Q: The target is a transglycosylase SLT domain-containing protein from Streptomycetaceae: MERTSKPSYPDNLNGWVAEAVDVMRTRGIPGSAAAIHVAIEHESGGDPDATNYDDLNARAKNNSRGLMQVVPTTFRAYHVPGTSWDITDPVANICAACAYAADTYGSIDNVVATRCGGKCWKGY

The starting minibinder is: QSVRELAREVLRLLREDGERPEAFVDALDRLAREASRRDDAAGMRLARRFYKIAEHHPKLAPYL

The predicted pose of the binder on its target:
Amino acid sequence: MERTSKPSYPDNLNGWVAEAVDVMRTRGIPGSAAAIHVAIEHESGGDPDATNYDDLNARAKNNSRGLMQVVPTTFRAYHVPGTSWDITDPVANICAACAYAADTYGSIDNVVATRCGGKCWKGY
Amino acid sequence: QSVRELAREVLRLLREDGERPEAFVDALDRLAREASRRDDAAGMRLARRFYKIAEHHPKLAPYL
């Protein structure tokens, strides 16, 4: 379910990223809006309903989902308090991805940096 | 059920070495949800450790 807008955030990609960054700052999760936008474009093209069905097939149950293509087990393990439990929720998806990136890579910005600022993208 | 009680249940099921994998995953998911609901950072870190252990456990990984 798409998150309904609040007065502070428009209900679109820019608004979802801005809201996620504000939640992340409250929780001490590092990540810039610019890096998040780069990752989103490569992972989902901005589609909050994106699902990766490659050779993982529907029966895997752990297909990457949403704006940042978060794996369901990662979403549960890195769920950010106060965000939705719907993996396709834009704010929840971004926050969980960035929490995972913080733990694994130091930050989502580090992920982007090691992908040439996005020019040599590979997953994360 | 408290975060501590859920953590003990997950550990008990882990000590069974995957004999009840569906029960293990259910308890672990409940631990993660409750820790997040209570904003329990230590509980969330513990859930992450259990998820990492389970990912590399041949009997548990298929049920995650």

A: Every structure and effect on binding here comes from computational prediction rather than measurement.

Q: What does M44Q do in the binder's third helix?

A: Predicted affinity rises sharply. Methionine only grazes target R76, A77 and H79, whereas glutamine hydrogen-bonds to the H79 backbone. Its amide probably suits this loop by supplying a polar partner. This design becomes the running best.

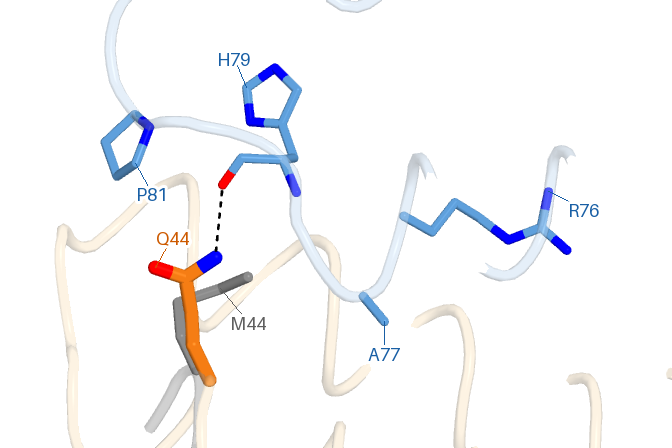
M44Q near target R76, A77, H79 and P81, with the old side chain gray, the new one orange and target residues blue. Dashes in these pictures mark polar contacts in a single prediction; a bond that most other predictions lack is treated as absent in the text.

Q: And Y51I, further along that helix?

A: It is computed to be strongly unfavorable, and is dropped. Tyrosine rests against target T73 and A77, but isoleucine only skims that area. The binder shifts, making some new contacts while losing its S36 hydrogen bond to target H79 and its D39 salt bridge to target R27. A broad ring may help seat it.

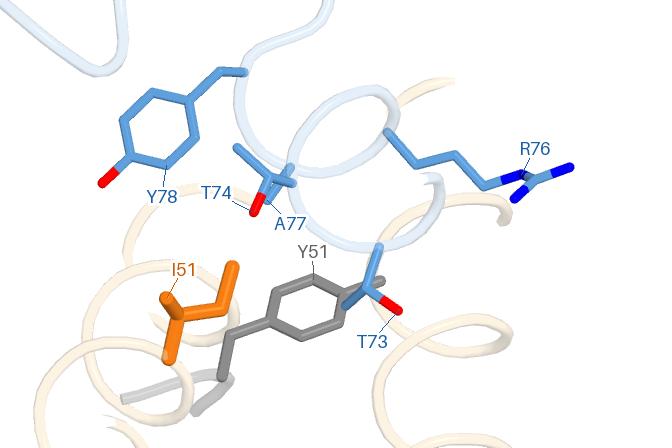
Y51I beside target T73, T74, A77 and Y78.

Q: What about Q44R+K52P?

A: The pair is predicted to be highly deleterious, so Q44 and K52 stay. Arginine gives up the hydrogen bond to the target's H79 backbone. Neither residue at binder position 52 holds a steady target contact here, but proline can disrupt a helix, so either mutation could be responsible.

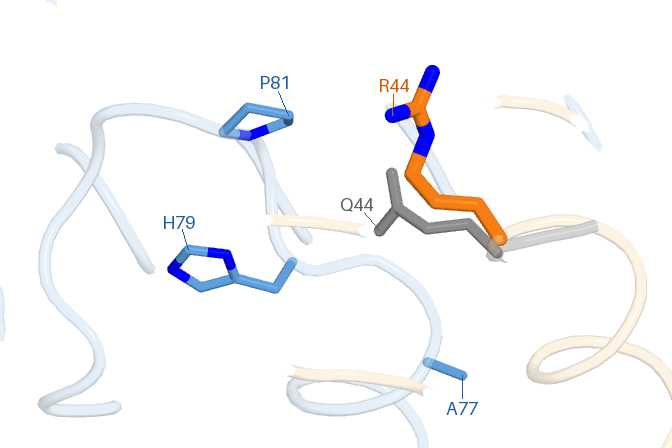
Q44R near target A77, H79 and P81.

Q: How does R48V+Y63E fare?

A: Predicted affinity falls steeply, and neither is kept. In the third helix, valine still touches target A77 and Y78 but cannot make arginine's hydrogen bond to the A77 backbone. In the binder's tail, position 63 loses a backbone hydrogen bond to target K61. Either loss may matter, despite new contacts elsewhere.

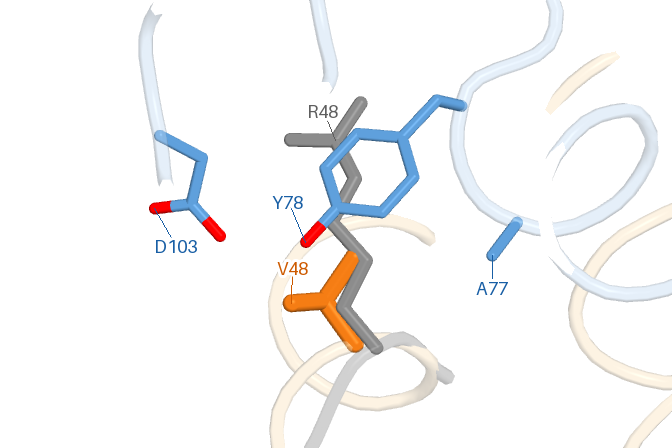
R48V with target A77, Y78 and D103.

Q: What happens with R33W, in the second helix?

A: It is computed to be unfavorable, and is set aside. Both arginine and tryptophan lie against target W85, so the contacts do not explain the decline.

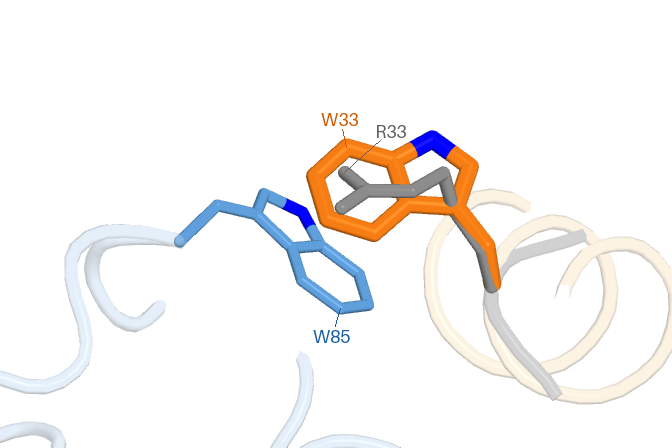
R33W next to target W85.

Q: And R33E?

A: Predicted affinity rises, making this the running best. Glutamate keeps the contact with target W85. A negative charge may suit the neighborhood of target R76, although no new salt bridge appears.

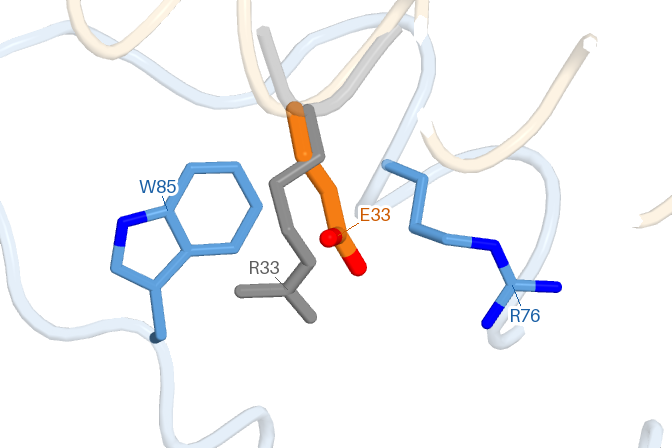
R33E with target R76 and W85.

Q: What does A32G+K52R do?

A: It is predicted to be deleterious, and is discarded. Glycine loses most of alanine's contact with target R76 and may loosen the second helix. Arginine preserves the salt bridge that binder K52 now makes with target D103. That makes glycine the likelier cause, though the mutations are not separated.

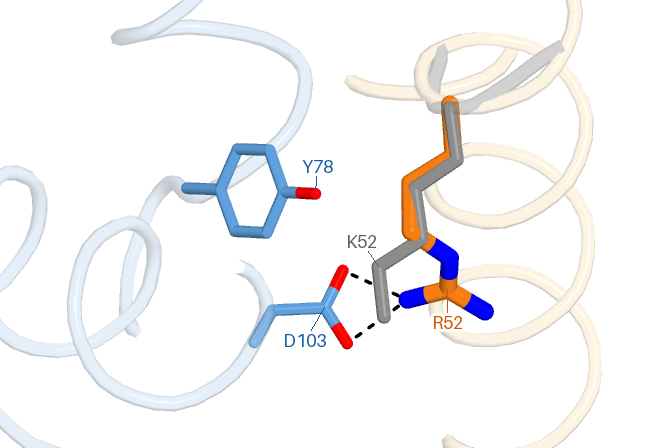
K52R near target Y78 and D103, with the old binder laid onto the new pose.

Q: What about R48E?

A: This is computed to be very unfavorable, so R48 stays. No reliable binding arrangement emerges. Glutamate cannot donate arginine's hydrogen bond to the target's A77 backbone, and its charge might be repelled by nearby target D103.

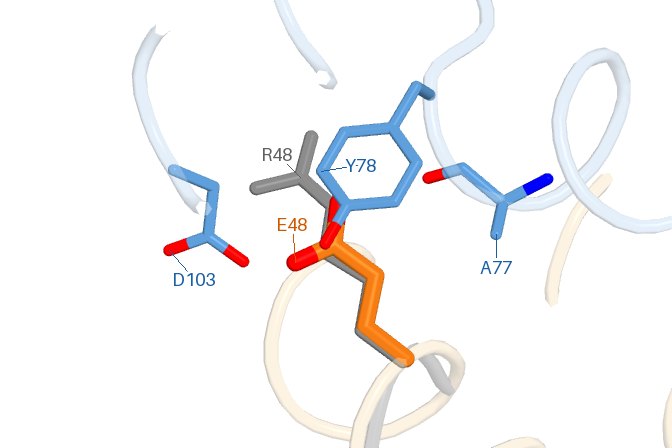
R48E laid onto the earlier design's pose, near target A77, Y78 and D103.

Q: How does E33Y compare?

A: It is predicted to be neutral, and the running best keeps E33. Tyrosine also leans on target W85, while binder K52 loses its salt bridge to target D103. Negative charge is evidently not required at 33, and the contacts leave unclear why tyrosine is tolerated when tryptophan is not.

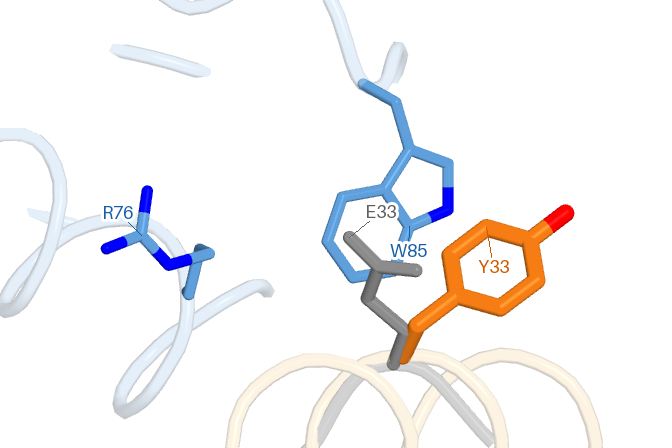
E33Y beside target R76 and W85.

Q: What comes of A47V+Y51H?

A: The combination is predicted to be beneficial and becomes the running best. Valine reaches target A77, where alanine has no steady contact. Histidine keeps a ring against A77 and trades target T73 for Y78. Binder K52 exchanges its D103 salt bridge for a hydrogen bond to target T104, and binder E55 gains one to target Y100. The third helix may sit more snugly, but neither mutation can be credited alone.

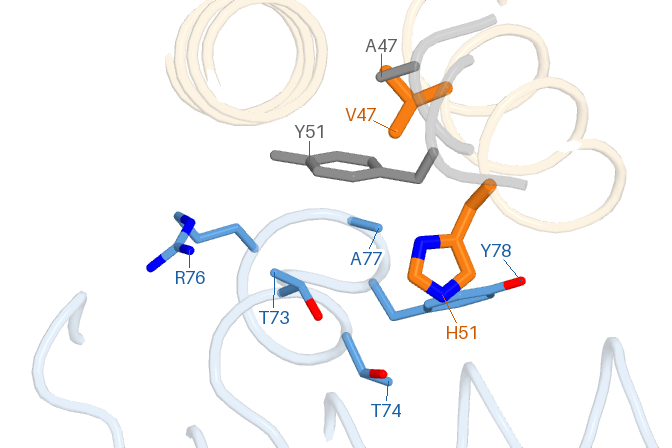
Y51H+A47V with target T73, A77 and Y78.

Q: And H51V+E55V?

A: Predicted affinity falls a long way, and both are rejected. The model cannot place this binder with confidence. Valines remove both the ring against target A77 and Y78 and the group that hydrogen-bonds to target Y100, and either could account for the result.

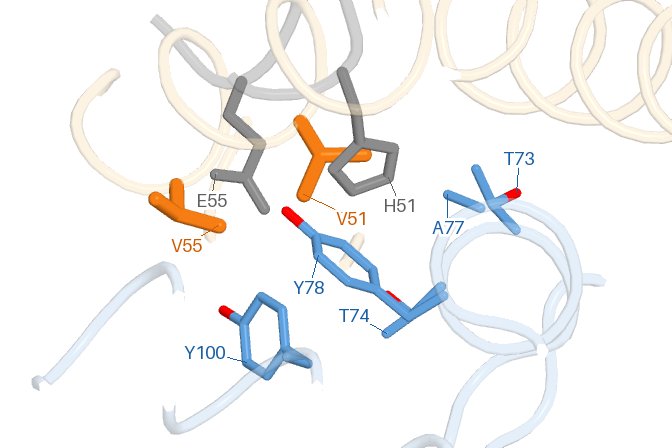
H51V+E55V near target A77, Y78 and Y100.

Q: What does R48Q do?

A: It is computed to be strongly unfavorable, leaving R48 in place. Glutamine retains both the hydrogen bond to the target's A77 backbone and the contact with Y78, so lost contacts are no explanation. Taken with valine and glutamate, this suggests that arginine's positive charge or reach matters.

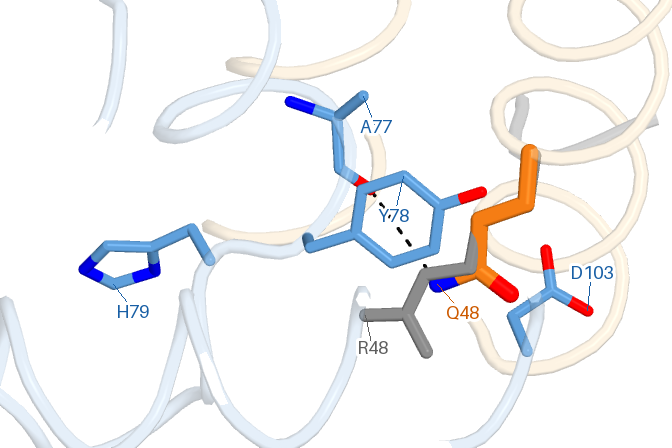
R48Q with target A77, Y78, H79 and D103.

Q: What about S36E, in the second helix?

A: A large fall in affinity is predicted, so serine stays. Glutamate still hydrogen-bonds to target H79 and touches W85, and it swaps close packing with H79 for P81. However, binder A32 and E33 lose contact with target R76, and binder D39 loses its salt bridge to target R27. The longer side chain may wedge the helix away.

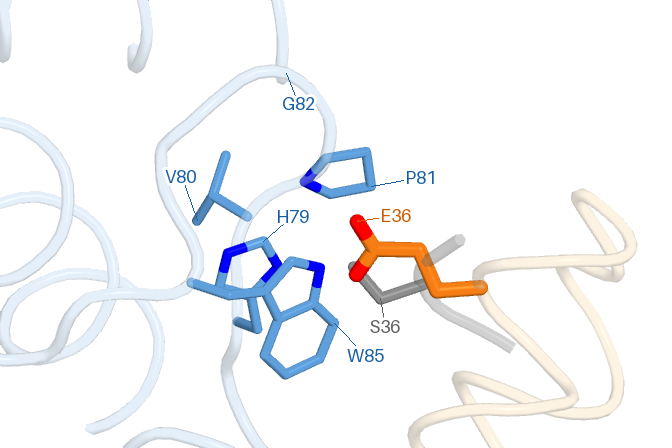
S36E beside target H79, P81 and W85.

Q: How does H51I+P62E turn out?

A: It is predicted to be highly deleterious, and is not carried forward. Isoleucine only brushes target A77 and Y78, which histidine covers, and binder D39 and Q44 slip off target P81. Position 62, in the binder's tail, has little target contact either way. The earlier Y51I result points toward the missing ring, though P62E may contribute.

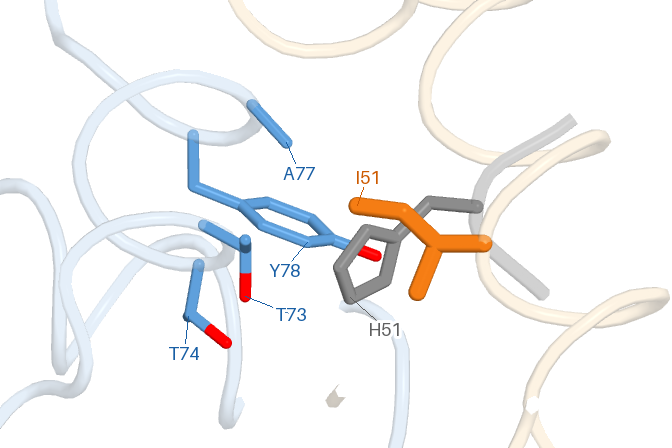
H51I near target T73, A77 and Y78.

Q: And A32Q+R37M?

A: These are computed to be very unfavorable together, and both are dropped. No dependable pose is found. Binder A32 fits against target R76, while binder R37 only grazes target W85. Crowding by glutamine is plausible, but this pair does not isolate it.

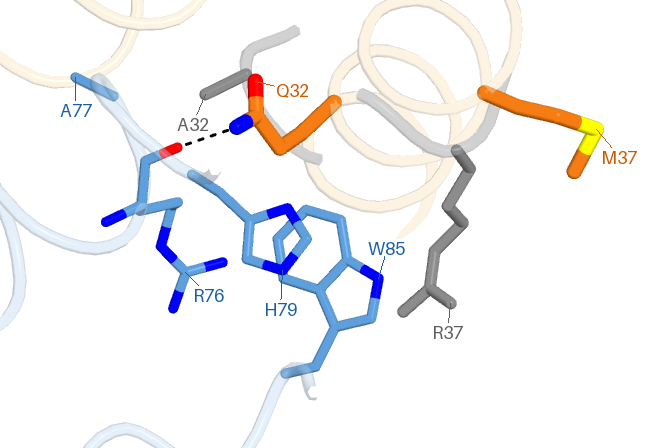
A32Q+R37M with target R76, H79 and W85.

Q: What does S36Q do?

A: Predicted affinity falls sharply, and the running best stands. Serine nestles against target H79 and W85 and hydrogen-bonds to H79, whereas the glutamine design has no convincing placement. Since glutamine is uncharged, size is the likelier problem it shares with glutamate.

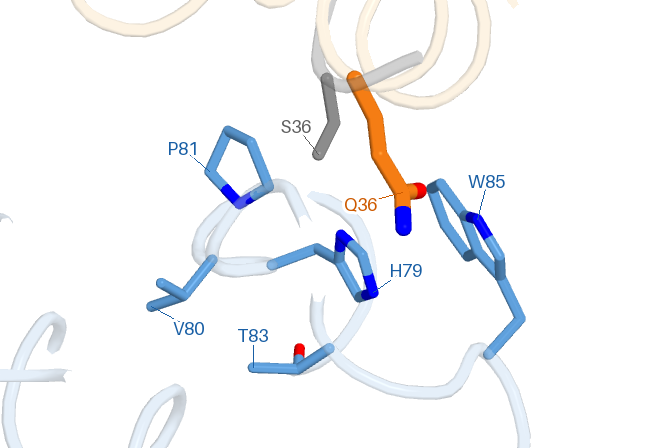
S36Q laid onto the earlier design's pose, near target H79, P81 and W85.

Q: Which design is best overall?

A: The one carrying R33E+M44Q+A47V+Y51H, which has a confidently modelled interface and much higher predicted affinity than the start. Its sequence is: QSVRELAREVLRLLREDGERPEAFVDALDRLAEEASRRDDAAGQRLVRRFHKIAEHHPKLAPYL

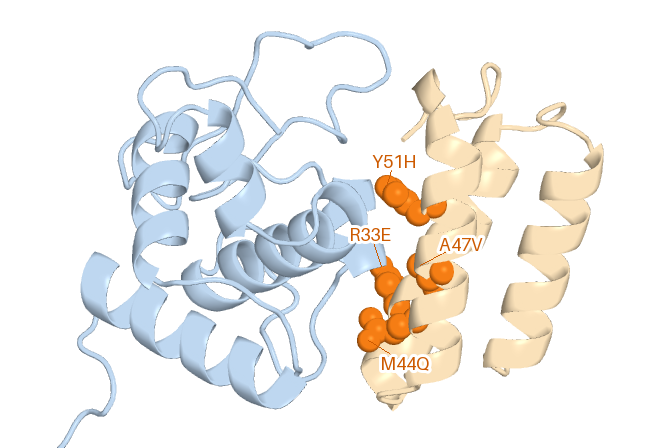
The whole final complex, with the target pale blue, the binder pale orange and side chains that differ from the start as orange spheres.

Q: What does this target want from a binder?

A: The predictions favor two helices covering the target's stretch from R76 to P81, along with W85. On the binder's third helix, they favor glutamine at 44 to bond with the target's H79 backbone, arginine at 48 by target A77 and Y78, and a flat ring at 51, with histidine there and valine at 47 the best pairing seen. Binder K52 and E55 add hydrogen bonds to target T104 and Y100.

On the second helix, they favor a small polar serine at 36, glutamate or tyrosine at 33, and probably alanine at 32. Binder D29 and D39 form salt bridges with target R76 and R27, though neither is varied.

The predictions argue against replacing binder R48, lengthening the side chain at 36, or putting tryptophan at 33 or a branched aliphatic residue at 51.